The starting design is a 64-residue minibinder against a DUF4124 domain-containing protein from Pseudomonas. Its long loop lies along a target strand, while its second helix rests against the target's helices.

Target sequence: MRHWWLLLILLPLLATAEIYRWTDAKGTLHYGERPPAGAQKVDVRPQVIERDAATQAREERTERFFGARREEQAKTAVEAQQKQSSRNERCRALRSNLGTLNSGRKLYYRDDKGERVFYSDEQLSTARRKIDARLAADCA

Starting design: VSDLVDRYRRRIAAENPDGSEPPLPVPPDAGADEFIAALQFYQALRRGDDREAERALRRLLAFR

In silico complex, binder last:
């Protein structure tokens, strides 16, 4: 007679004892039905360290929040460095322009006939004032 | 990037065969801001700084 499935029904009954887990005063881990008096009971459920779905969802939301914040901070830092580098280039160019105007160089353009026409002292002075104002505003 | 600046350098060399300083690329009635951009272009050309020369040329083109 093939009644082996009856043995499968009986198998759950063999696992009915509640087992207490405790650590004695020497730090030795014990398993048993009853801890000795004064033993500290450690409630370690058989490592269902699995968190419930609500706890996992909260942890995932927190991780996404801080991850997104780190990415935004990194993007902002890159943007700030690019802005600083661009400003430094503009300021260097303005200081170089001022040096040319102060060097005593005779600046000119060529007219429609190809002849040299030199800029007036008034035009050069206006350009110096404009450069000085930009340096004070953007580069101070 | 370099094609516009290179063409301009060749034009300047042709217009100034004696090696004189290049002209500014703006008329004397240009506003101070355009003149400043022209100075930036002029100096970048003199330094051989093609990247700055192109940026300055783009600023000059925006005035026109």
């Amino acid at each position: 007679m093939r009644h082996w499935w009856l043995l499968l029904i009986l198998l759950p009954l063999l696992a009915t004892a509640e087992i207490y887990r405790w650590t004695d005063a020497k730090g030795t881990l014990h398993y048993g039905e009853r801890p000795p008096a004064g033993a500290q009971k450690v409630d370690v459920r058989p490592q269902v360290i699995e968190r419930d779905a609500a706890t996992q969802a909260r942890e995932e939301r927190t991780e996404r929040f801080f991850g997104a914040r780190r990415e935004e901070q990194a993007k902002t830092a890159v943007e700030a460095q690019q802005k600083q580098s661009s400003r430094n280039e503009r300021c260097r160019a303005l200081r170089s322009n001022l040096g040319t105007l102060n060097s005593g160089r005779k600046l000119y353009y060529r007219d429609d006939k190809g002849e040299r026409v030199f800029y007036s002292d008034e035009q050069l002075s206006t350009a110096r004032r404009k450069i000085d104002a930009r340096l004070a505003a953007d580069c101070a | 990037v370099s094609d516009l600046v290179d063409r301009y350098r060749r034009r300047i060399a042709a217009e100034n065969p004696d090696g004189s300083e290049p002209p500014l690329p703006v008329p004397p009635d240009a506003g101070a801001d355009e003149f400043i951009a022209a100075l930036q272009f002029y100096q970048a050309l003199r330094r051989g700084d093609d990247r700055e020369a192109e940026r300055a040329l783009r600023r000059l083109l925006a005035f026109r």

Below, residues numbered up to 64 are the binder's, and all higher numbers are the target's. In the loop, Glu21 forms a salt bridge with Arg105, and Leu24 pairs its backbone with that of Tyr108. On the second helix, Phe35, Ile36 and Leu39 supply hydrophobic packing.

All structures, and all verdicts on binding, are computed rather than measured. Each variant is built on and compared with the parent, the best design so far.

Is E21A/Y42M/R46T bad news for predicted binding?

Result: No, the forecast is about neutral, and the parent stays. Ala21 gives up the salt bridge to Arg105, and Met42 loses the tyrosine's packing on Leu107. Thr46 removes a positive charge near Arg105, which may offset those losses.

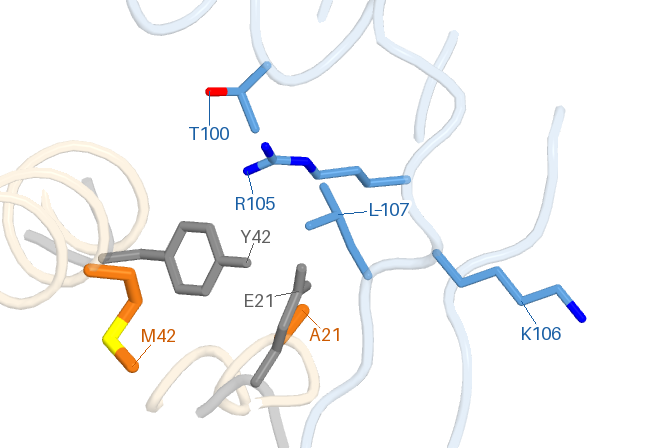
E21A and Y42M near target Arg105 and Leu107, with old side chains gray, new ones orange and target residues blue. These views use one predicted model apiece and draw its polar contacts as dashes; the discussion ignores those that don't recur across predictions.

Would E21R/P22I strengthen the modelled grip on the target?

Result: Yes, predicted binding is far stronger, and this becomes the parent. Pro22 only grazed Tyr108, whereas Ile22 packs on Arg105 and Leu107 and forms backbone hydrogen bonds with Lys106 and Tyr108. Unlike proline, isoleucine has a backbone NH to donate, which plausibly helps this pairing. Arg21 trades the Arg105 salt bridge for packing on Tyr108 and Phe118, though it sits near the like-charged Arg116. The two contributions cannot be separated.

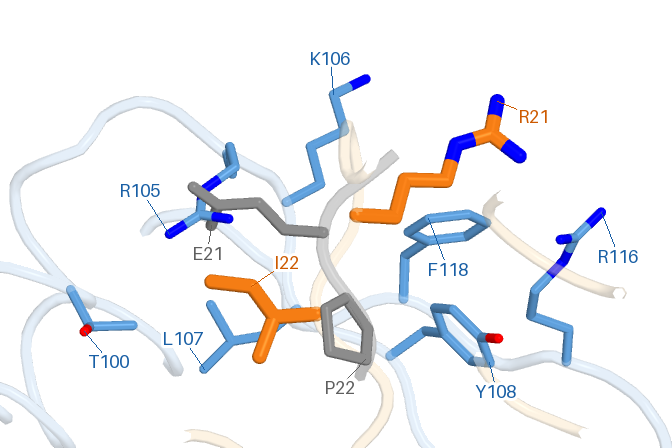
E21R and P22I near target Leu107, Tyr108 and Phe118, with the old binder laid onto the new pose.

What does I22V/L24A/A30Y do to predicted affinity?

Result: It lowers it sharply, so the parent stays. Loop residues Val22 and Tyr30 keep their predecessors' contacts. Ala24 retains the backbone pairing but no longer reaches Leu107. Reduced hydrophobic bulk in the loop is a possible cause.

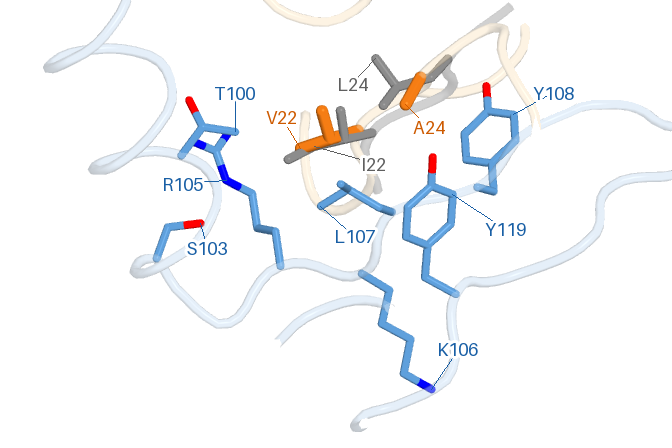
I22V and L24A near target Leu107 and Tyr108.

In short, how is the S20Y/P28S/Q43S variant expected to bind?

Result: About as well as the parent, which is retained. In the loop, Tyr20 adds a backbone hydrogen bond with Lys106, while Ser28 exchanges packing on Tyr119 and Gln123 for hydrogen bonds to Tyr109 and Gln123. On the helix, Ser43 still bonds to Ser96 but loses Thr100. Gains and losses may balance.

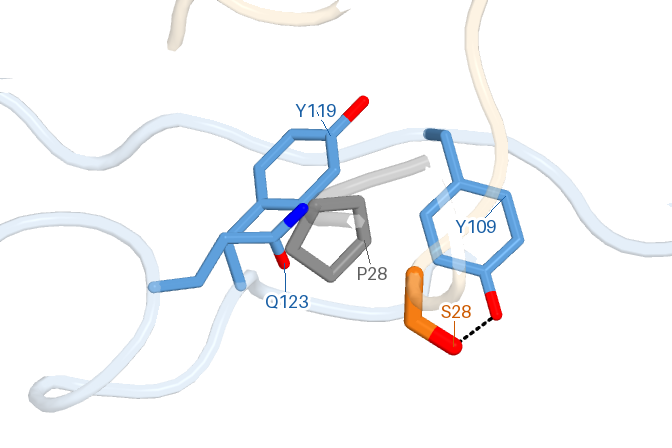
P28S near target Tyr109, Tyr119 and Gln123.

Is A30M/A32L bad news for predicted binding?

Result: No, little change is expected, and the parent stays. Met30 loses a backbone hydrogen bond to Lys130, and Leu32, on the second helix, packs on that lysine as alanine did. The larger side chains find no new partners.

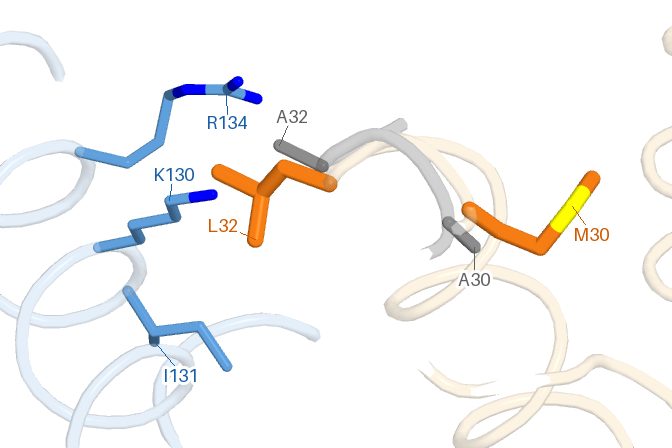
A30M and A32L near target Lys130 and Arg134.

Would E15R/L24I/F35L strengthen the modelled grip?

Result: No, predicted binding stays roughly level, and the parent is kept. On the first helix, Arg15 loses glutamate's salt bridge to Arg110 and hydrogen bond to Tyr108. Leu35 keeps Leu107 and Tyr119 but loses Leu101, Ala127 and Ile131. Ile24 holds Leu107 and adds Tyr119, which may partly compensate.

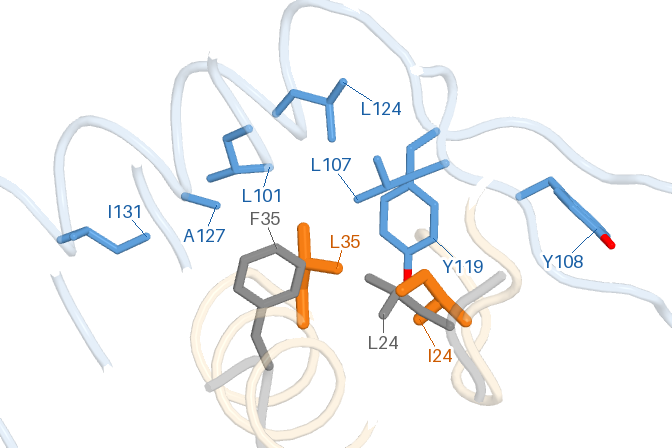
L24I and F35L near target Leu101, Leu107 and Tyr119.

What does A32L/L39Y do to predicted affinity?

Result: It lowers it, so neither substitution is kept. Leu32 now touches Arg134 as well as Lys130. Tyr39 gains hydrogen bonds to Ser96 and Thr100 but abandons leucine's packing on Leu101. Since A32L was tolerated earlier, suspicion falls on the bulkier, more polar residue at helix position 39.

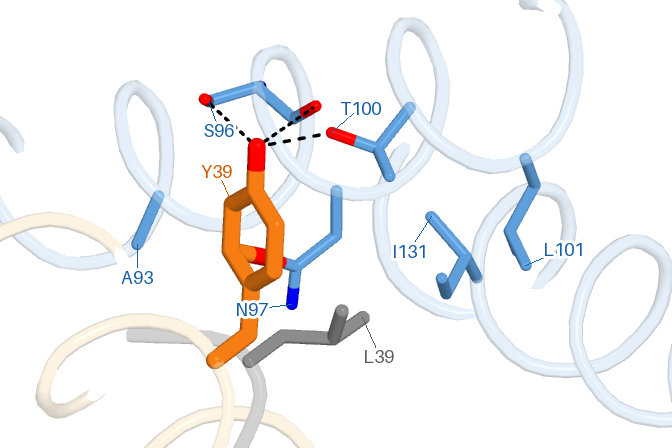
L39Y near target Ser96, Thr100 and Leu101.

In short, how is the G19D/I22V/L24P variant expected to bind?

Result: Far more weakly, and the parent stays. No reliable pose emerges, so the new contacts are unknown. In the parent, Gly19 bonds through its backbone to Arg105, and Ile22 and Leu24 pair with Tyr108. Losing glycine's flexibility or the backbone NH at 24 could disrupt that arrangement.

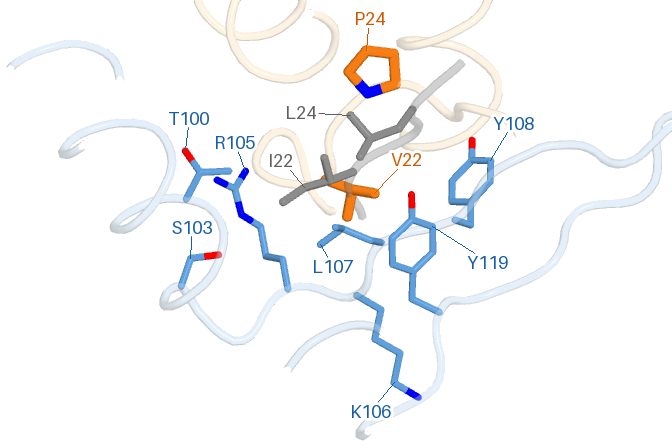
I22V and L24P near target Leu107 and Tyr108, with the variant laid onto the parent's pose.

Is I22F/F35A/I36T bad news for predicted binding?

Result: Yes, it suffers badly, and the parent stays. This variant also has no trustworthy pose. The parent's Phe35 and Ile36 cover a hydrophobic patch including Leu94, Leu101 and Ile131, which alanine and threonine would probably cover poorly. Phe22 may also fit badly where isoleucine lay against Leu107.

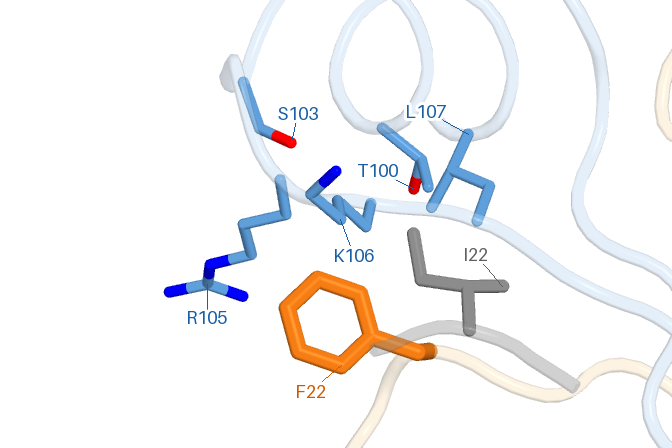
I22F near target Arg105 and Leu107.

Would S20W/R21S/P27I strengthen the modelled grip?

Result: No, it is predicted to weaken, so the parent remains. Trp20 gains packing on Arg105 and a backbone bond with Lys106. However, Ser21 loses Phe118, and Ile27 loses proline's contact with Tyr109. The loop's reduced packing on these aromatic rings may outweigh the gain.

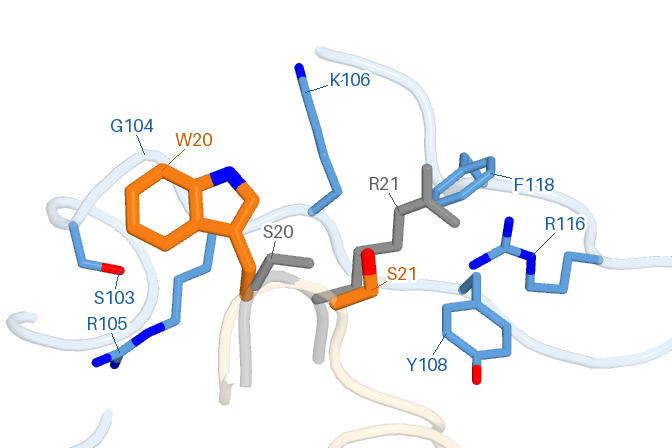
S20W and R21S near target Arg105, Tyr108 and Phe118.

What does N16K/A30E/Q43Y do to predicted affinity?

Result: It lowers it, and the parent stays. In the loop, Lys16 loses a hydrogen bond to Tyr108, and Glu30 loses the backbone bond to Lys130. Tyr43 leaves Ser96, bonding to Thr100 and Arg105. Leu24, Phe35 and Ile36 each shed a packing contact, suggesting a less snug fit overall.

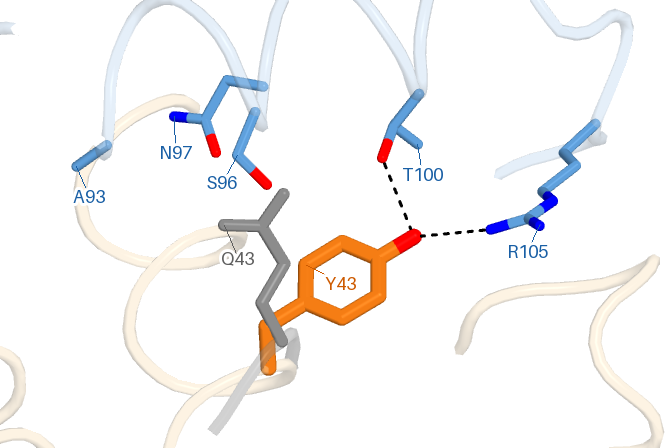
Q43Y near target Ser96, Thr100 and Arg105.

In short, how is the R21E/Q40R/Q43E variant expected to bind?

Result: More strongly, and it becomes the parent. Glu21 keeps the packing on Tyr108 and Phe118 while replacing a like-charge encounter with a salt bridge to Arg116. Arg40 packs on Ala93, which glutamine only brushed, and Glu43 adds Asn97 to the hydrogen-bond partners Ser96 and Thr100. Better charge matching is a plausible reason, though no substitution is tested alone.

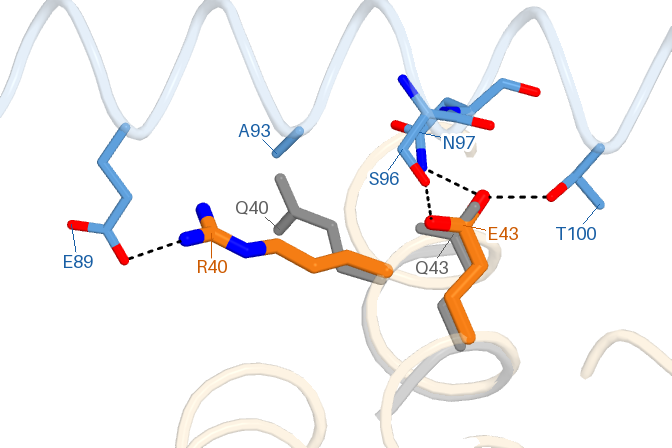
Q40R and Q43E near target Ala93, Ser96, Asn97 and Thr100.

Is P28M/E43A/R55A bad news for predicted binding?

Result: No, it is about neutral, and the parent is kept. Met28 preserves packing on Tyr109 and Tyr119 and adds Val117. Position 55, on the third helix, has no lasting contact either way. Ala43 forfeits all of glutamate's hydrogen bonds, suggesting that they are dispensable or compensated here.

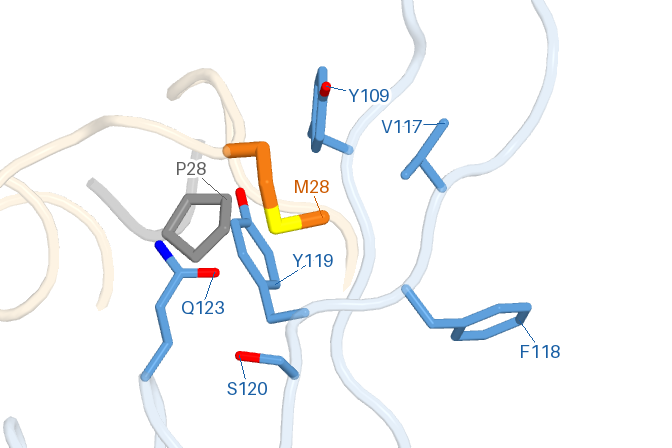
P28M near target Tyr109, Val117 and Tyr119.

Would S20G/V26S/L39M strengthen the modelled grip?

Result: No, a weaker grip is predicted, and the parent stays. Gly20 remains marginal to the interface, Ser26 keeps the backbone bond to Tyr119, and Met39 retains Asn97 and Leu101 while adding Thr100. These contacts do not explain the decline.

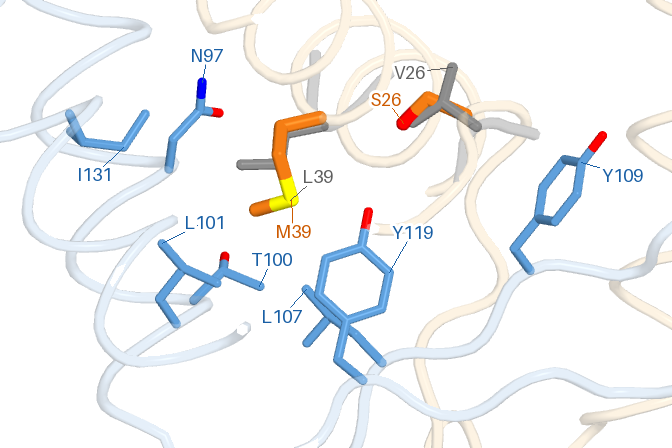
V26S and L39M near target Leu101 and Tyr119.

What does E21D/P23N/E43D do to predicted affinity?

Result: It lowers it greatly, so the parent stays. The shorter Asp21 loses the Arg116 salt bridge, and Asp43 bonds only to Thr100. Asn23 adds a hydrogen bond to Tyr108 but lacks proline's rigidity. Since alanine was tolerated at 43, the loop substitutions seem the likelier cause.

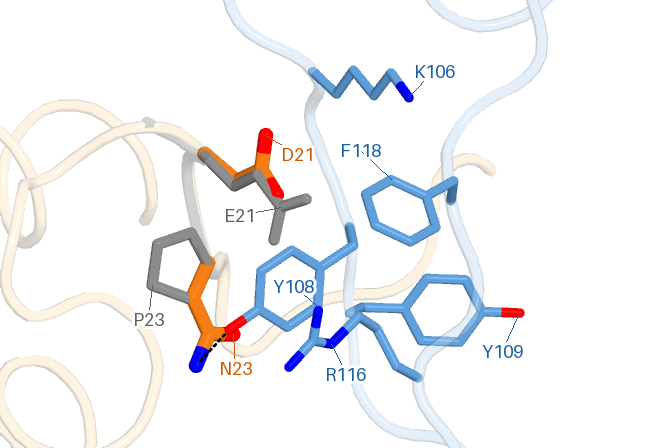
E21D and P23N near target Tyr108, Arg116 and Phe118.

In short, how is the L24S/P28G variant expected to bind?

Result: More weakly than the parent, which remains. Ser24 keeps the backbone pairing and bonds to Tyr119 but loses Leu107. Gly28 gives up packing on Tyr109, Tyr119 and Gln123. New hydrogen bonds apparently cannot make up for a less hydrophobic, more flexible loop.

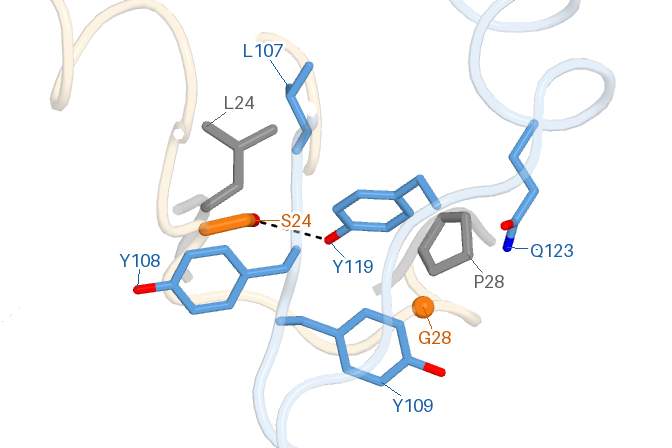
L24S and P28G near target Leu107, Tyr109 and Tyr119.

Is E15D/P23L/L24I bad news for predicted binding?

Result: Yes, it suffers, and the parent stays. Asp15 keeps the Arg110 salt bridge, Leu23 still packs on Tyr108, and Ile24 adds Tyr119. These contacts offer no clear explanation, though losing Pro23 may again loosen the loop.

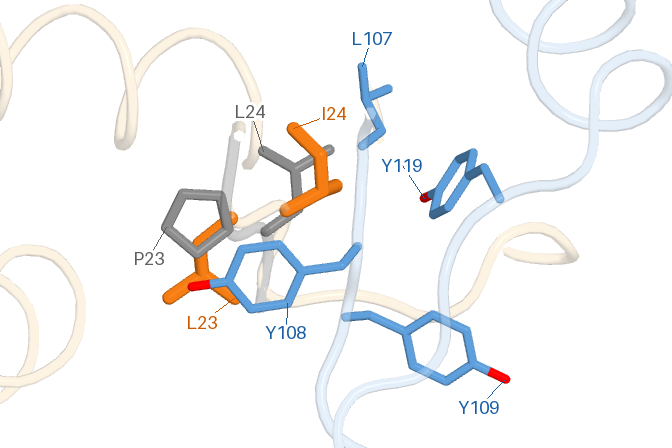
P23L and L24I near target Leu107, Tyr108 and Tyr119.

Would E21K/I22F strengthen the modelled grip?

Result: No, it is predicted to be far weaker, and the parent stays. Lys21 loses the Arg116 salt bridge. Phe22 keeps its backbone bonds but no longer packs on Arg105 or Leu107. Because an earlier parent carried a positive residue at 21, the aromatic ring at 22 is the stronger suspect.

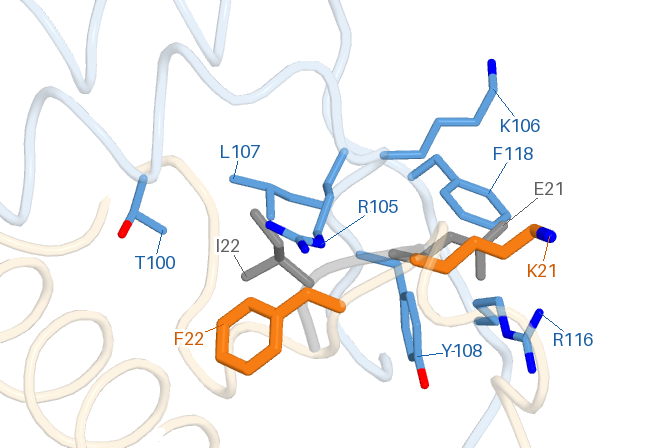
E21K and I22F near target Arg105, Leu107 and Arg116.

The best design carries P22I/Q40R/Q43E, with position 21 back at its original glutamate. It is predicted to bind far better than the start, with a confidently modelled interface.

Best design: VSDLVDRYRRRIAAENPDGSEIPLPVPPDAGADEFIAALRFYEALRRGDDREAERALRRLLAFR

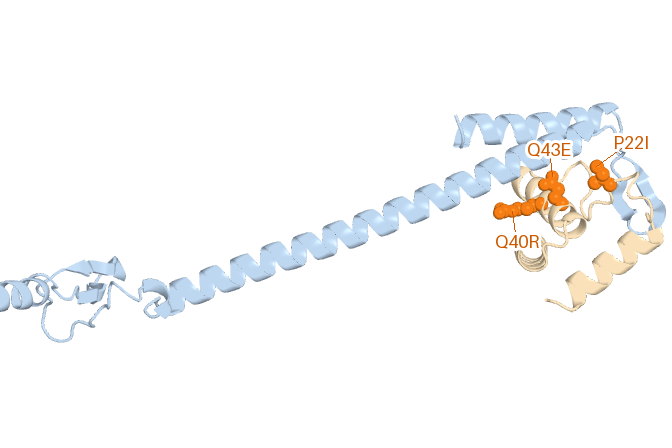
The final complex, with the target pale blue, the binder pale orange and side chains that differ from the start as orange spheres.

The predictions favor a binder loop whose backbone pairs with target Lys106 and Tyr108, with isoleucine at 22 and a sizeable aliphatic residue at 24 against Leu107. They favor glutamate at 21, long enough to reach Arg116 while packing on Tyr108 and Phe118, and proline at 23. On the second helix, hydrophobic residues at 35, 36 and 39 cover the patch around Leu101 and Ile131. Positions 28, 30, 32 and 43 appear more forgiving.

Since substitutions always come in groups, the cautions are inferences. The predictions disfavor proline, valine or phenylalanine at 22, replacing Pro23, small residues or proline at 24, shrinking 35 and 36 together, and tyrosine or methionine at 39. Extra hydrogen bonds seldom appear to repay lost hydrophobic packing.